# Binding the strands of a Sporomusaceae DUF3870 protein

A tyrosine, set on a strand among small hydrophobic side chains, distinguishes this site on a DUF3870 domain-containing protein from Sporomusaceae. An 87-residue minibinder covers it with its second and third helices and the loop between them. Nothing was tested at the bench: structures and binding effects alike are model predictions.

Target sequence: MDRTFQEHMVLFSGYAKLPIGITANEIYKVVGIVVLVNVNTGEIVEADCTLATKLARRHIADALTGYNLNQGMEDLVHLIDRIYQGGAKKSLITTIRIIYDKYRNYREENHMHSSG

Starting binder: QKIVSKESAEEFLKLLEENKNVDDGLVNLAKSFLASIEEAAAFAEELAKDDDDDEFTEEDAEKISEIFFQFQMDFFKRIIDRLLRYS

This is the structural model for those sequences.
């Protein structure tokens, strides 16, 4: 990773309950997502989540990485809805909305106005 | 550097703030990490208080909090190790 991203990197996270009757990972009972965002560009540079298998974690992380939050969250929600059909889908989407809202609040509080 | 607890994460941030060779961007990243673990802890506490959901005991909330703390720590350590190696 090049040095220019250090100056603008901010970590956002979100958590949500798994739906009733979904026990793909009963040990957790919740799902979480964490993202590293370049707040100057809006790009998610790295991501991870608390799904139970390495395959699922990598699949979701790959979908998140490279997405630009300045585009809004609709395209990201549609992508997740399409590529992940497991029981945590609704909870992942809820968590993404939480993260997006935190990113928007961060931009407002730090005067990073693109009048979004 | 080893970050094995919330207290050690706070100590790590202090060391970064005192080190004049450390970029302000890295300090800001460490602050956002601390905020994220505080939010995860708050989420776990709210799970334990939910009377309408017998599914979440206080023991469950404690385990969830521990798992999420380690999840956040592992993520942060990977990022810091990469950034420090290139700085």
């Amino acid at each position: 990773m090049d040095r220019t991203f250090q100056e603008h990197m901010v970590l956002f996270s979100g958590y949500a309950k798994l739906p009733i009757g979904i026990t793909a990972n009963e040990i957790y009972k919740v799902v979480g997502i964490v993202v590293l965002v370049n707040v100057n560009t809006g790009e998610i540079v790295e991501a991870d989540c608390t799904l139970a298998t390495k395959l699922a974690r990598r699949h979701i992380a790959d979908a998140l990485t490279g997405y630009n939050l300045n585009q809004g969250m609709e395209d990201l929600v549609h992508l997740i809805d399409r590529i992940y059909q497991g029981g945590a889908k609704k909870s992942l989407i809820t968590t993404i909305r939480i993260i997006y809202d935190k990113y928007r609040n961060y931009r407002e509080e730090n005067h990073m106005h693109s009048s979004g | 550097q080893k970050i094995v607890s919330k207290e050690s994460a706070e100590e790590f941030l202090k060391l970064l703030e005192e080190n004049k060779n450390v970029d302000d961007g890295l300090v800001n990243l460490a602050k956002s990490f601390l905020a994220s673990i505080e939010e995860a802890a708050a989420f776990a506490e709210e799970l334990a208080k939910d009377d309408d959901d017998d599914e979440f005991t206080e023991e469950d909330a404690e385990k969830i909090s521990e798992i999420f703390f380690q999840f956040q720590m592992d993520f942060f350590k990977r990022i810091i190790d990469r950034l420090l190696r290139y700085s």

Mutated residues are always the binder's, and their contacts the target's. Each trial is compared with the reference, the best design so far, and its mutations are discarded unless it becomes the new reference.

## The strand face and its margins

Trial 1 puts tyrosine in place of Phe33, which packs on Leu11, and glutamate in place of Asp53, which pairs with Lys17. The pair is predicted to be neutral. Tyr33 still covers Leu11, while Glu53 loses the salt bridge, which therefore seems dispensable.

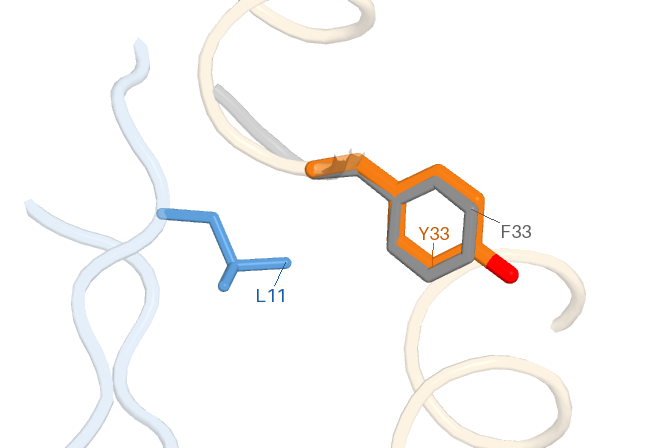
Tyrosine in place of Phe33 beside target Leu11, with the old side chain gray, the new one orange and target residues blue. The close-ups each come from a single predicted structure, whose polar contacts are dashed; the description keeps to bonds found in a majority of the models.

Trial 2 has tyrosine in place of Phe56, a loop residue against Lys17, Lys29 and Val30, and methionine in place of Phe75, which spans Leu11, Val34 to Leu36 and Glu46 to Asp48. Predicted affinity falls sharply. Tyr56 hydrogen-bonds to the Lys29 backbone but leaves Val30, and Met75 reaches only Val34, Glu46 and Ala47. Reduced packing is a plausible cause.

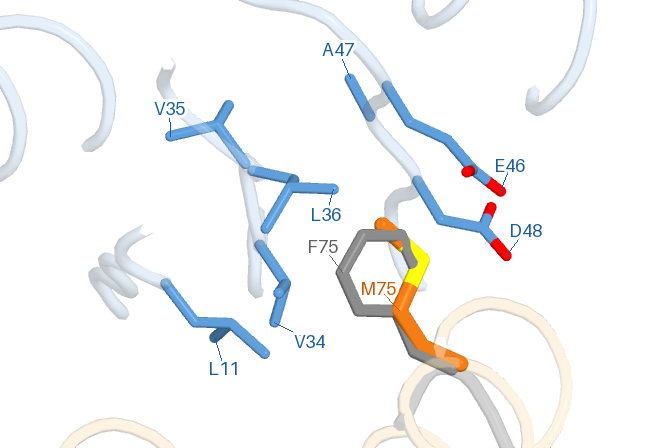
Methionine in place of Phe75, with target Leu11, Val34 to Leu36 and Glu46 to Asp48.

In trial 3, helix 2 takes aspartate in place of Leu29, which rests on Met9 and Val10, and leucine in place of Ala40, which meets Tyr15. This is a much poorer predicted binder. Leu40 retains Tyr15, but Asp29 only grazes the target, and the binder's Ser32 and Phe33 stop packing on Leu11. A charge probably suits this nonpolar patch badly.

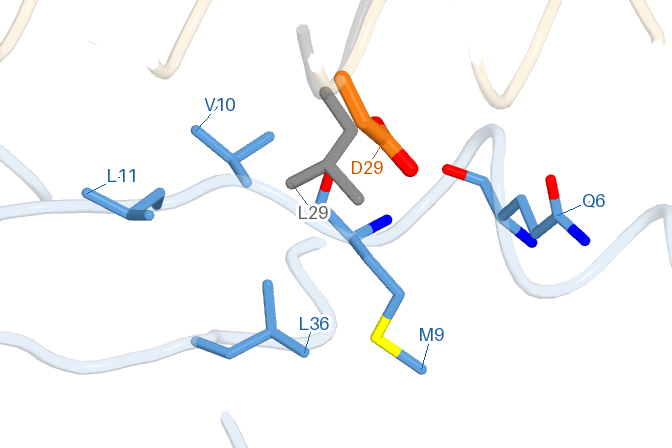
Aspartate in place of Leu29, near target Met9, Val10 and Leu11.

Trial 4 combines tryptophan in place of Ser36, which skims Leu11 to Ser13, tyrosine in place of Glu55, whose backbone bonds to Lys29, and histidine in place of Phe75. The set is predicted to be severely deleterious. No reliable complex emerges, so crowding by tryptophan and the polarity of histidine are only candidate causes.

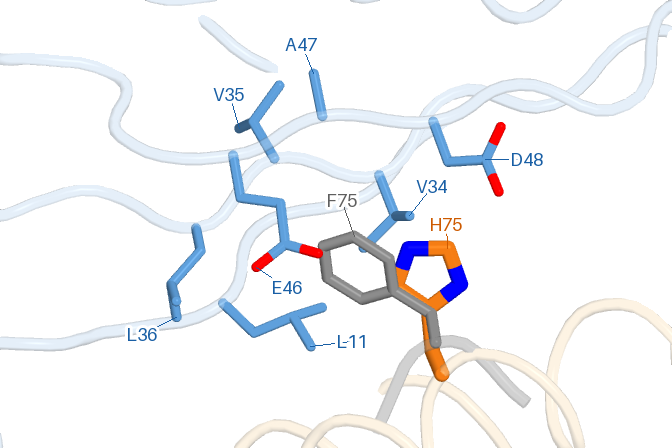
Histidine in place of Phe75, with target Leu11, Val34 and Leu36.

Trial 5 introduces proline in place of Glu39, the partner of Lys102, phenylalanine in place of Ile64, which touches Val30, and tyrosine in place of Phe75. The result is far inferior by the score, and its placement is uncertain. Proline may disrupt helix 2, or either ring may fit badly.

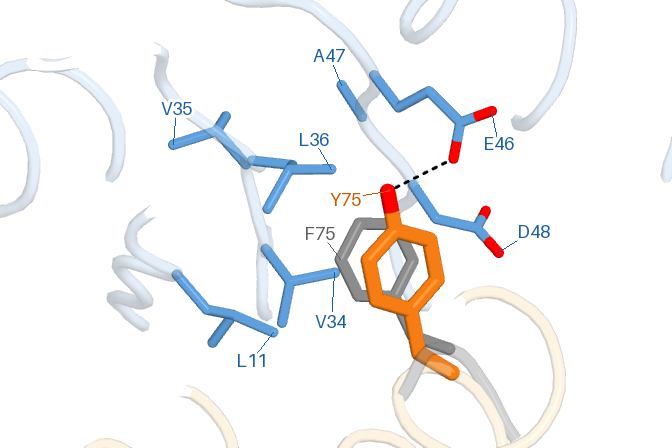
Tyrosine in place of Phe75, with target Val34, Glu46 and Asp48.

Trial 6 places aspartate in place of Ser36, near Ser13, and lysine in place of Leu83, which packs and bonds with Gln6. Together they are predicted to be harmful. Asp36 packs on Leu11 and Phe12 and bonds to Ser13, while Lys83 keeps only the packing on Gln6. Stripping water from the carboxylate may cost more than its new bond repays.

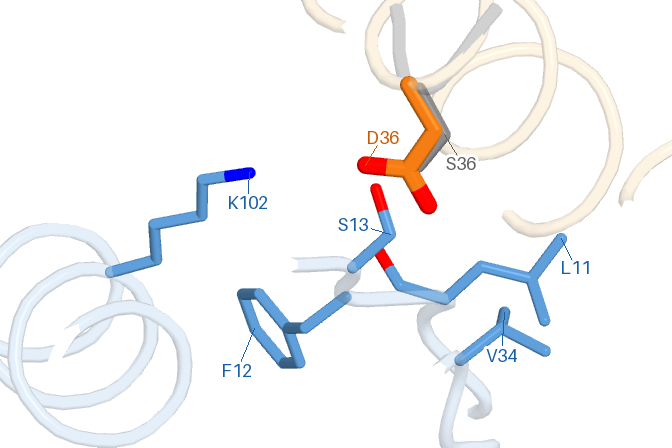
Aspartate in place of Ser36, beside target Leu11, Phe12 and Ser13.

Trial 7 carries tryptophan in place of Leu29, over Met9 and Val10, tyrosine in place of Asp60, which pairs with Lys29, and isoleucine in place of Phe75. Predicted affinity falls steeply. With no dependable arrangement of the chains, contacts cannot explain the loss.

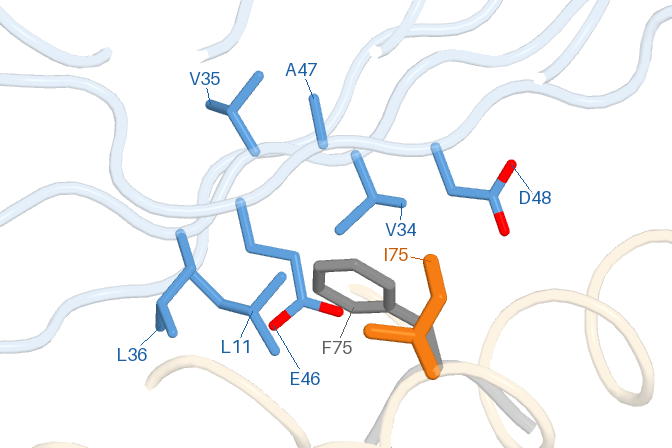
Isoleucine in place of Phe75, with target Leu11, Val34 and Ala47.

## Around the target's Tyr15 and Tyr28

Trial 8 puts serine in place of Gly25, which brushes Gln6 and Glu7, and leucine in place of Phe68, which lies on Tyr15 and Val30. The design is a better predicted binder and becomes the reference. Ser25 packs on Glu7, and Leu68 keeps Tyr15. The binder's Phe71 gains target Ile33, and its Asp23 no longer sits near the like charge of Glu7. Closer seating or reduced repulsion could explain the gain.

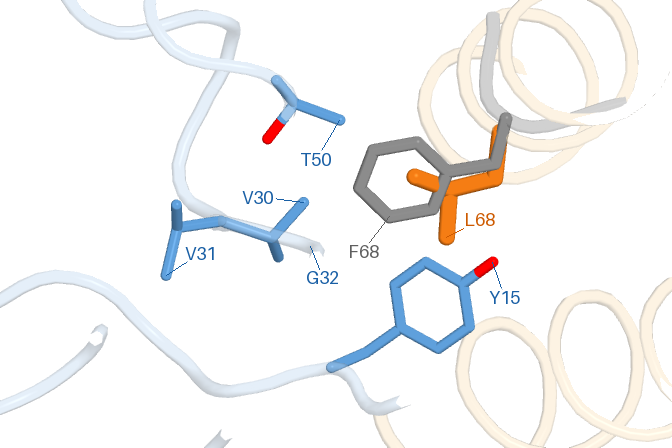
Leucine in place of Phe68, near target Tyr15 and Val30.

Trial 9 has leucine in place of Phe43, which covers Tyr15, Ala16 and Val30, isoleucine in place of Leu68, on Tyr15, and lysine in place of Arg82, which meets Phe5 and Glu46. It is inferior by the score. Ile68 keeps Tyr15 and Lys82 the Glu46 salt bridge, but Leu43 reaches only Tyr15, suggesting that a ring covers this surface better.

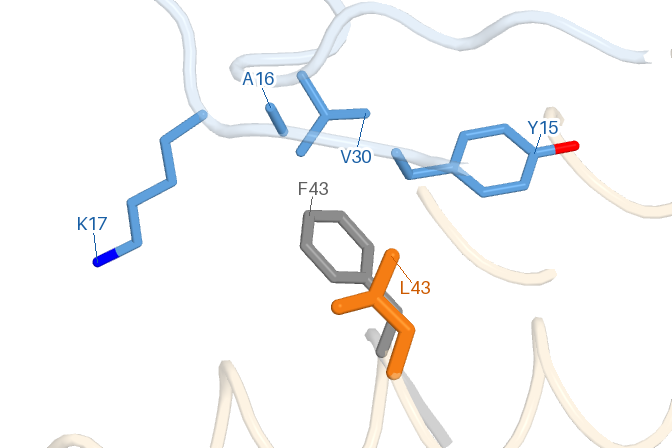
Leucine in place of Phe43, with target Tyr15, Ala16 and Val30.

Trial 10 brings arginine in place of Phe33, on Leu11, valine in place of Ile64, on Tyr28 and Val30, and isoleucine in place of Arg78, which pairs with Glu46 and Asp48. The combination is predicted to be very harmful. No trustworthy complex forms, perhaps because it both charges a hydrophobic contact and removes salt bridges.

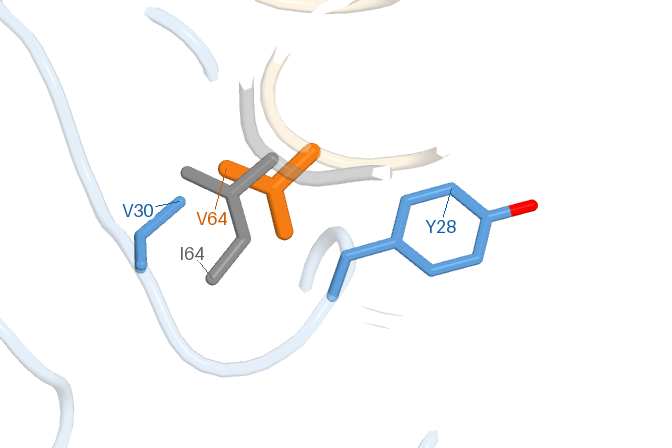
Valine in place of Ile64, beside target Tyr28 and Val30.

Trial 11 uses alanine in place of Ile67, which touches Ile27 and Tyr28, phenylalanine in place of Met73, which has no stable partner, and asparagine in place of Tyr86, on Asp2. These mutations are predicted to be harmless. None of the new residues holds a contact, so the lost packing appears peripheral.

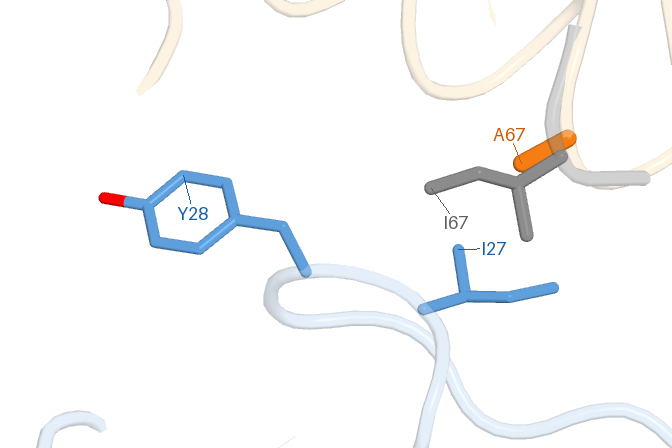
Alanine in place of Ile67, near target Ile27 and Tyr28.

## Helix 3 and the flanking contacts

Trial 12 puts alanine in place of Phe71, which spans Gly32 to Val34 and Asp48 to Thr50, and phenylalanine in place of Tyr86, on Asp2. A far poorer predicted binder results. Ala71 merely grazes Thr50, Phe86 has no partner, and the binder's Phe75 loses Val35 and Leu36. Since the Asp2 contact was expendable in trial 11, the missing ring at 71 is the likelier cause.

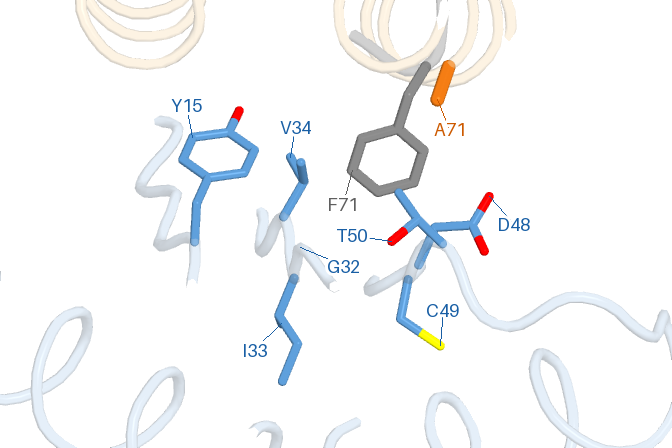
Alanine in place of Phe71, with target Gly32 to Val34 and Asp48 to Thr50.

Trial 13 pairs tyrosine in place of Leu83, now on Phe5, with phenylalanine in place of Tyr86 again. Predicted affinity is essentially unchanged. Tyr83 meets Gln6 and Phe86 brushes Met1. This tolerance further implicates Ala71 in the preceding loss.

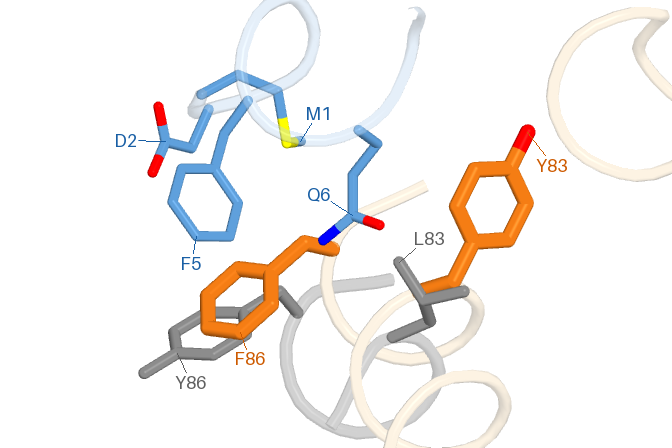
Tyrosine in place of Leu83 and phenylalanine in place of Tyr86, near target Met1, Asp2, Phe5 and Gln6.

Trial 14 has isoleucine in place of Leu29, on Met9, and glutamate in place of Phe56, against Lys17 and Lys29. The pair is predicted to be strongly deleterious. Ile29 keeps Met9, though the binder's Phe33 loses Leu11, and Glu56 engages neither lysine. Their hydrocarbon stems may favor a ring over an opposite charge here.

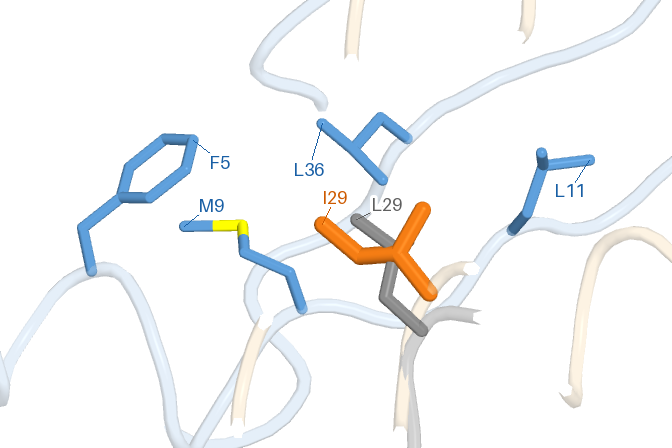
Isoleucine in place of Leu29, near target Met9 and Leu11.

Trial 15 introduces arginine in place of Ile67, on Ile27 and Tyr28, glutamine in place of Leu68, on Tyr15, and arginine in place of Tyr86, on Asp2. Predicted affinity falls. Arg67 retains Tyr28, Gln68 retains Tyr15 and Arg86 meets Met1, but the binder's Phe71 leaves Ile33. Polar groups may be poorly accommodated against the tyrosines.

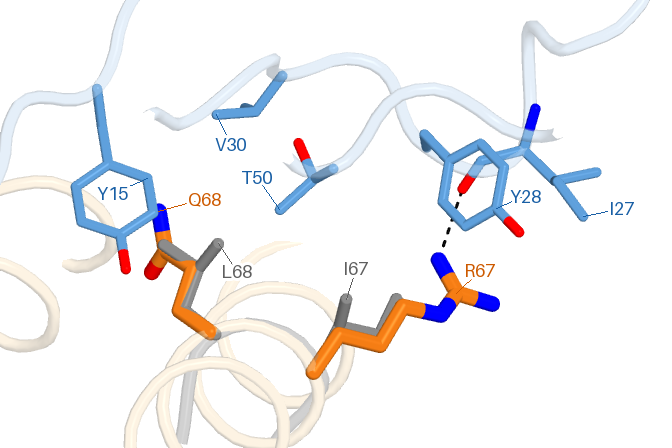
Glutamine in place of Leu68 and arginine in place of Ile67, with target Tyr15, Ile27 and Tyr28.

Trial 16 combines glutamine in place of Asp60, the partner of Lys29, with methionine in place of Phe75, across the strands. The design is inferior by the score. Gln60 loses the salt bridge, and Met75 misses Val35, Leu36 and Asp48. Trial 11 lost that bridge harmlessly, which points toward methionine's narrower coverage.

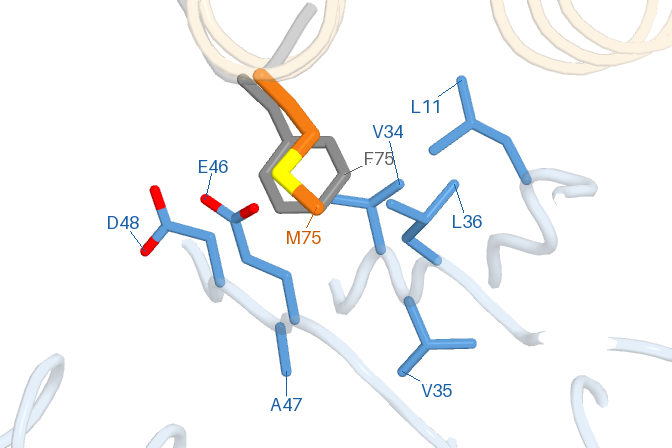
Methionine in place of Phe75, with target Val34 to Leu36 and Asp48.

Trial 17 puts isoleucine in place of Asn28 and lysine in place of Glu38, both without stable contacts, and methionine in place of Leu83, on Phe5. The set is predicted to be beneficial and becomes the reference. Ile28 lightly touches His8 to Val10 and Tyr106, while Lys38 and Met83 hold no contact. The binder's Ser36 bonds to Ser13, but it also does so in poorer designs, leaving the gain largely unexplained.

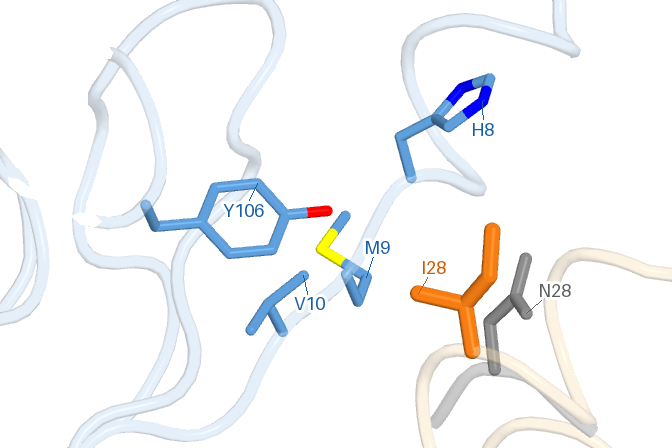
Isoleucine in place of Asn28, near target His8, Met9, Val10 and Tyr106.

## What the site favors

The best design carries the mutations of trials 8 and 17 and is a better predicted binder than the start, with a confidently modelled interface.

Final binder: QKIVSKESAEEFLKLLEENKNVDDSLVILAKSFLASIKEAAAFAEELAKDDDDDEFTEEDAEKISEILFQFQMDFFKRIIDRMLRYS

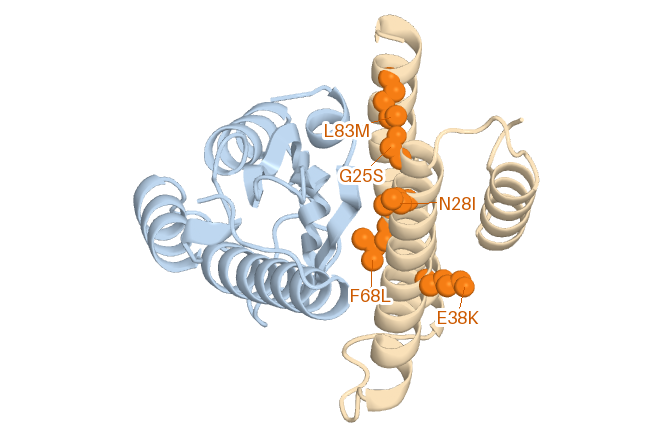
The final complex, with the target pale blue, the binder pale orange and side chains that differ from the start as orange spheres.

Although no mutation was tried alone, the predictions favor phenylalanine at binder positions 71 and 75, over the strands bearing Val34 and Asp48, and at 43 and 56, near Tyr15 and Lys17. They favor leucine at 68 against Tyr15, with leucine at 29 and an aromatic ring at 33 against Leu11. Serine suits positions 25 and 36, and the best design keeps Arg78 and Arg82 opposite the target's acidic Glu46 and Asp48. Binder positions 53, 73, 83 and 86 appear more permissive. The predictions argue against shrinking the central rings, replacing Phe75 even with another aromatic residue, and placing charges at 29, 33, 36 or 56.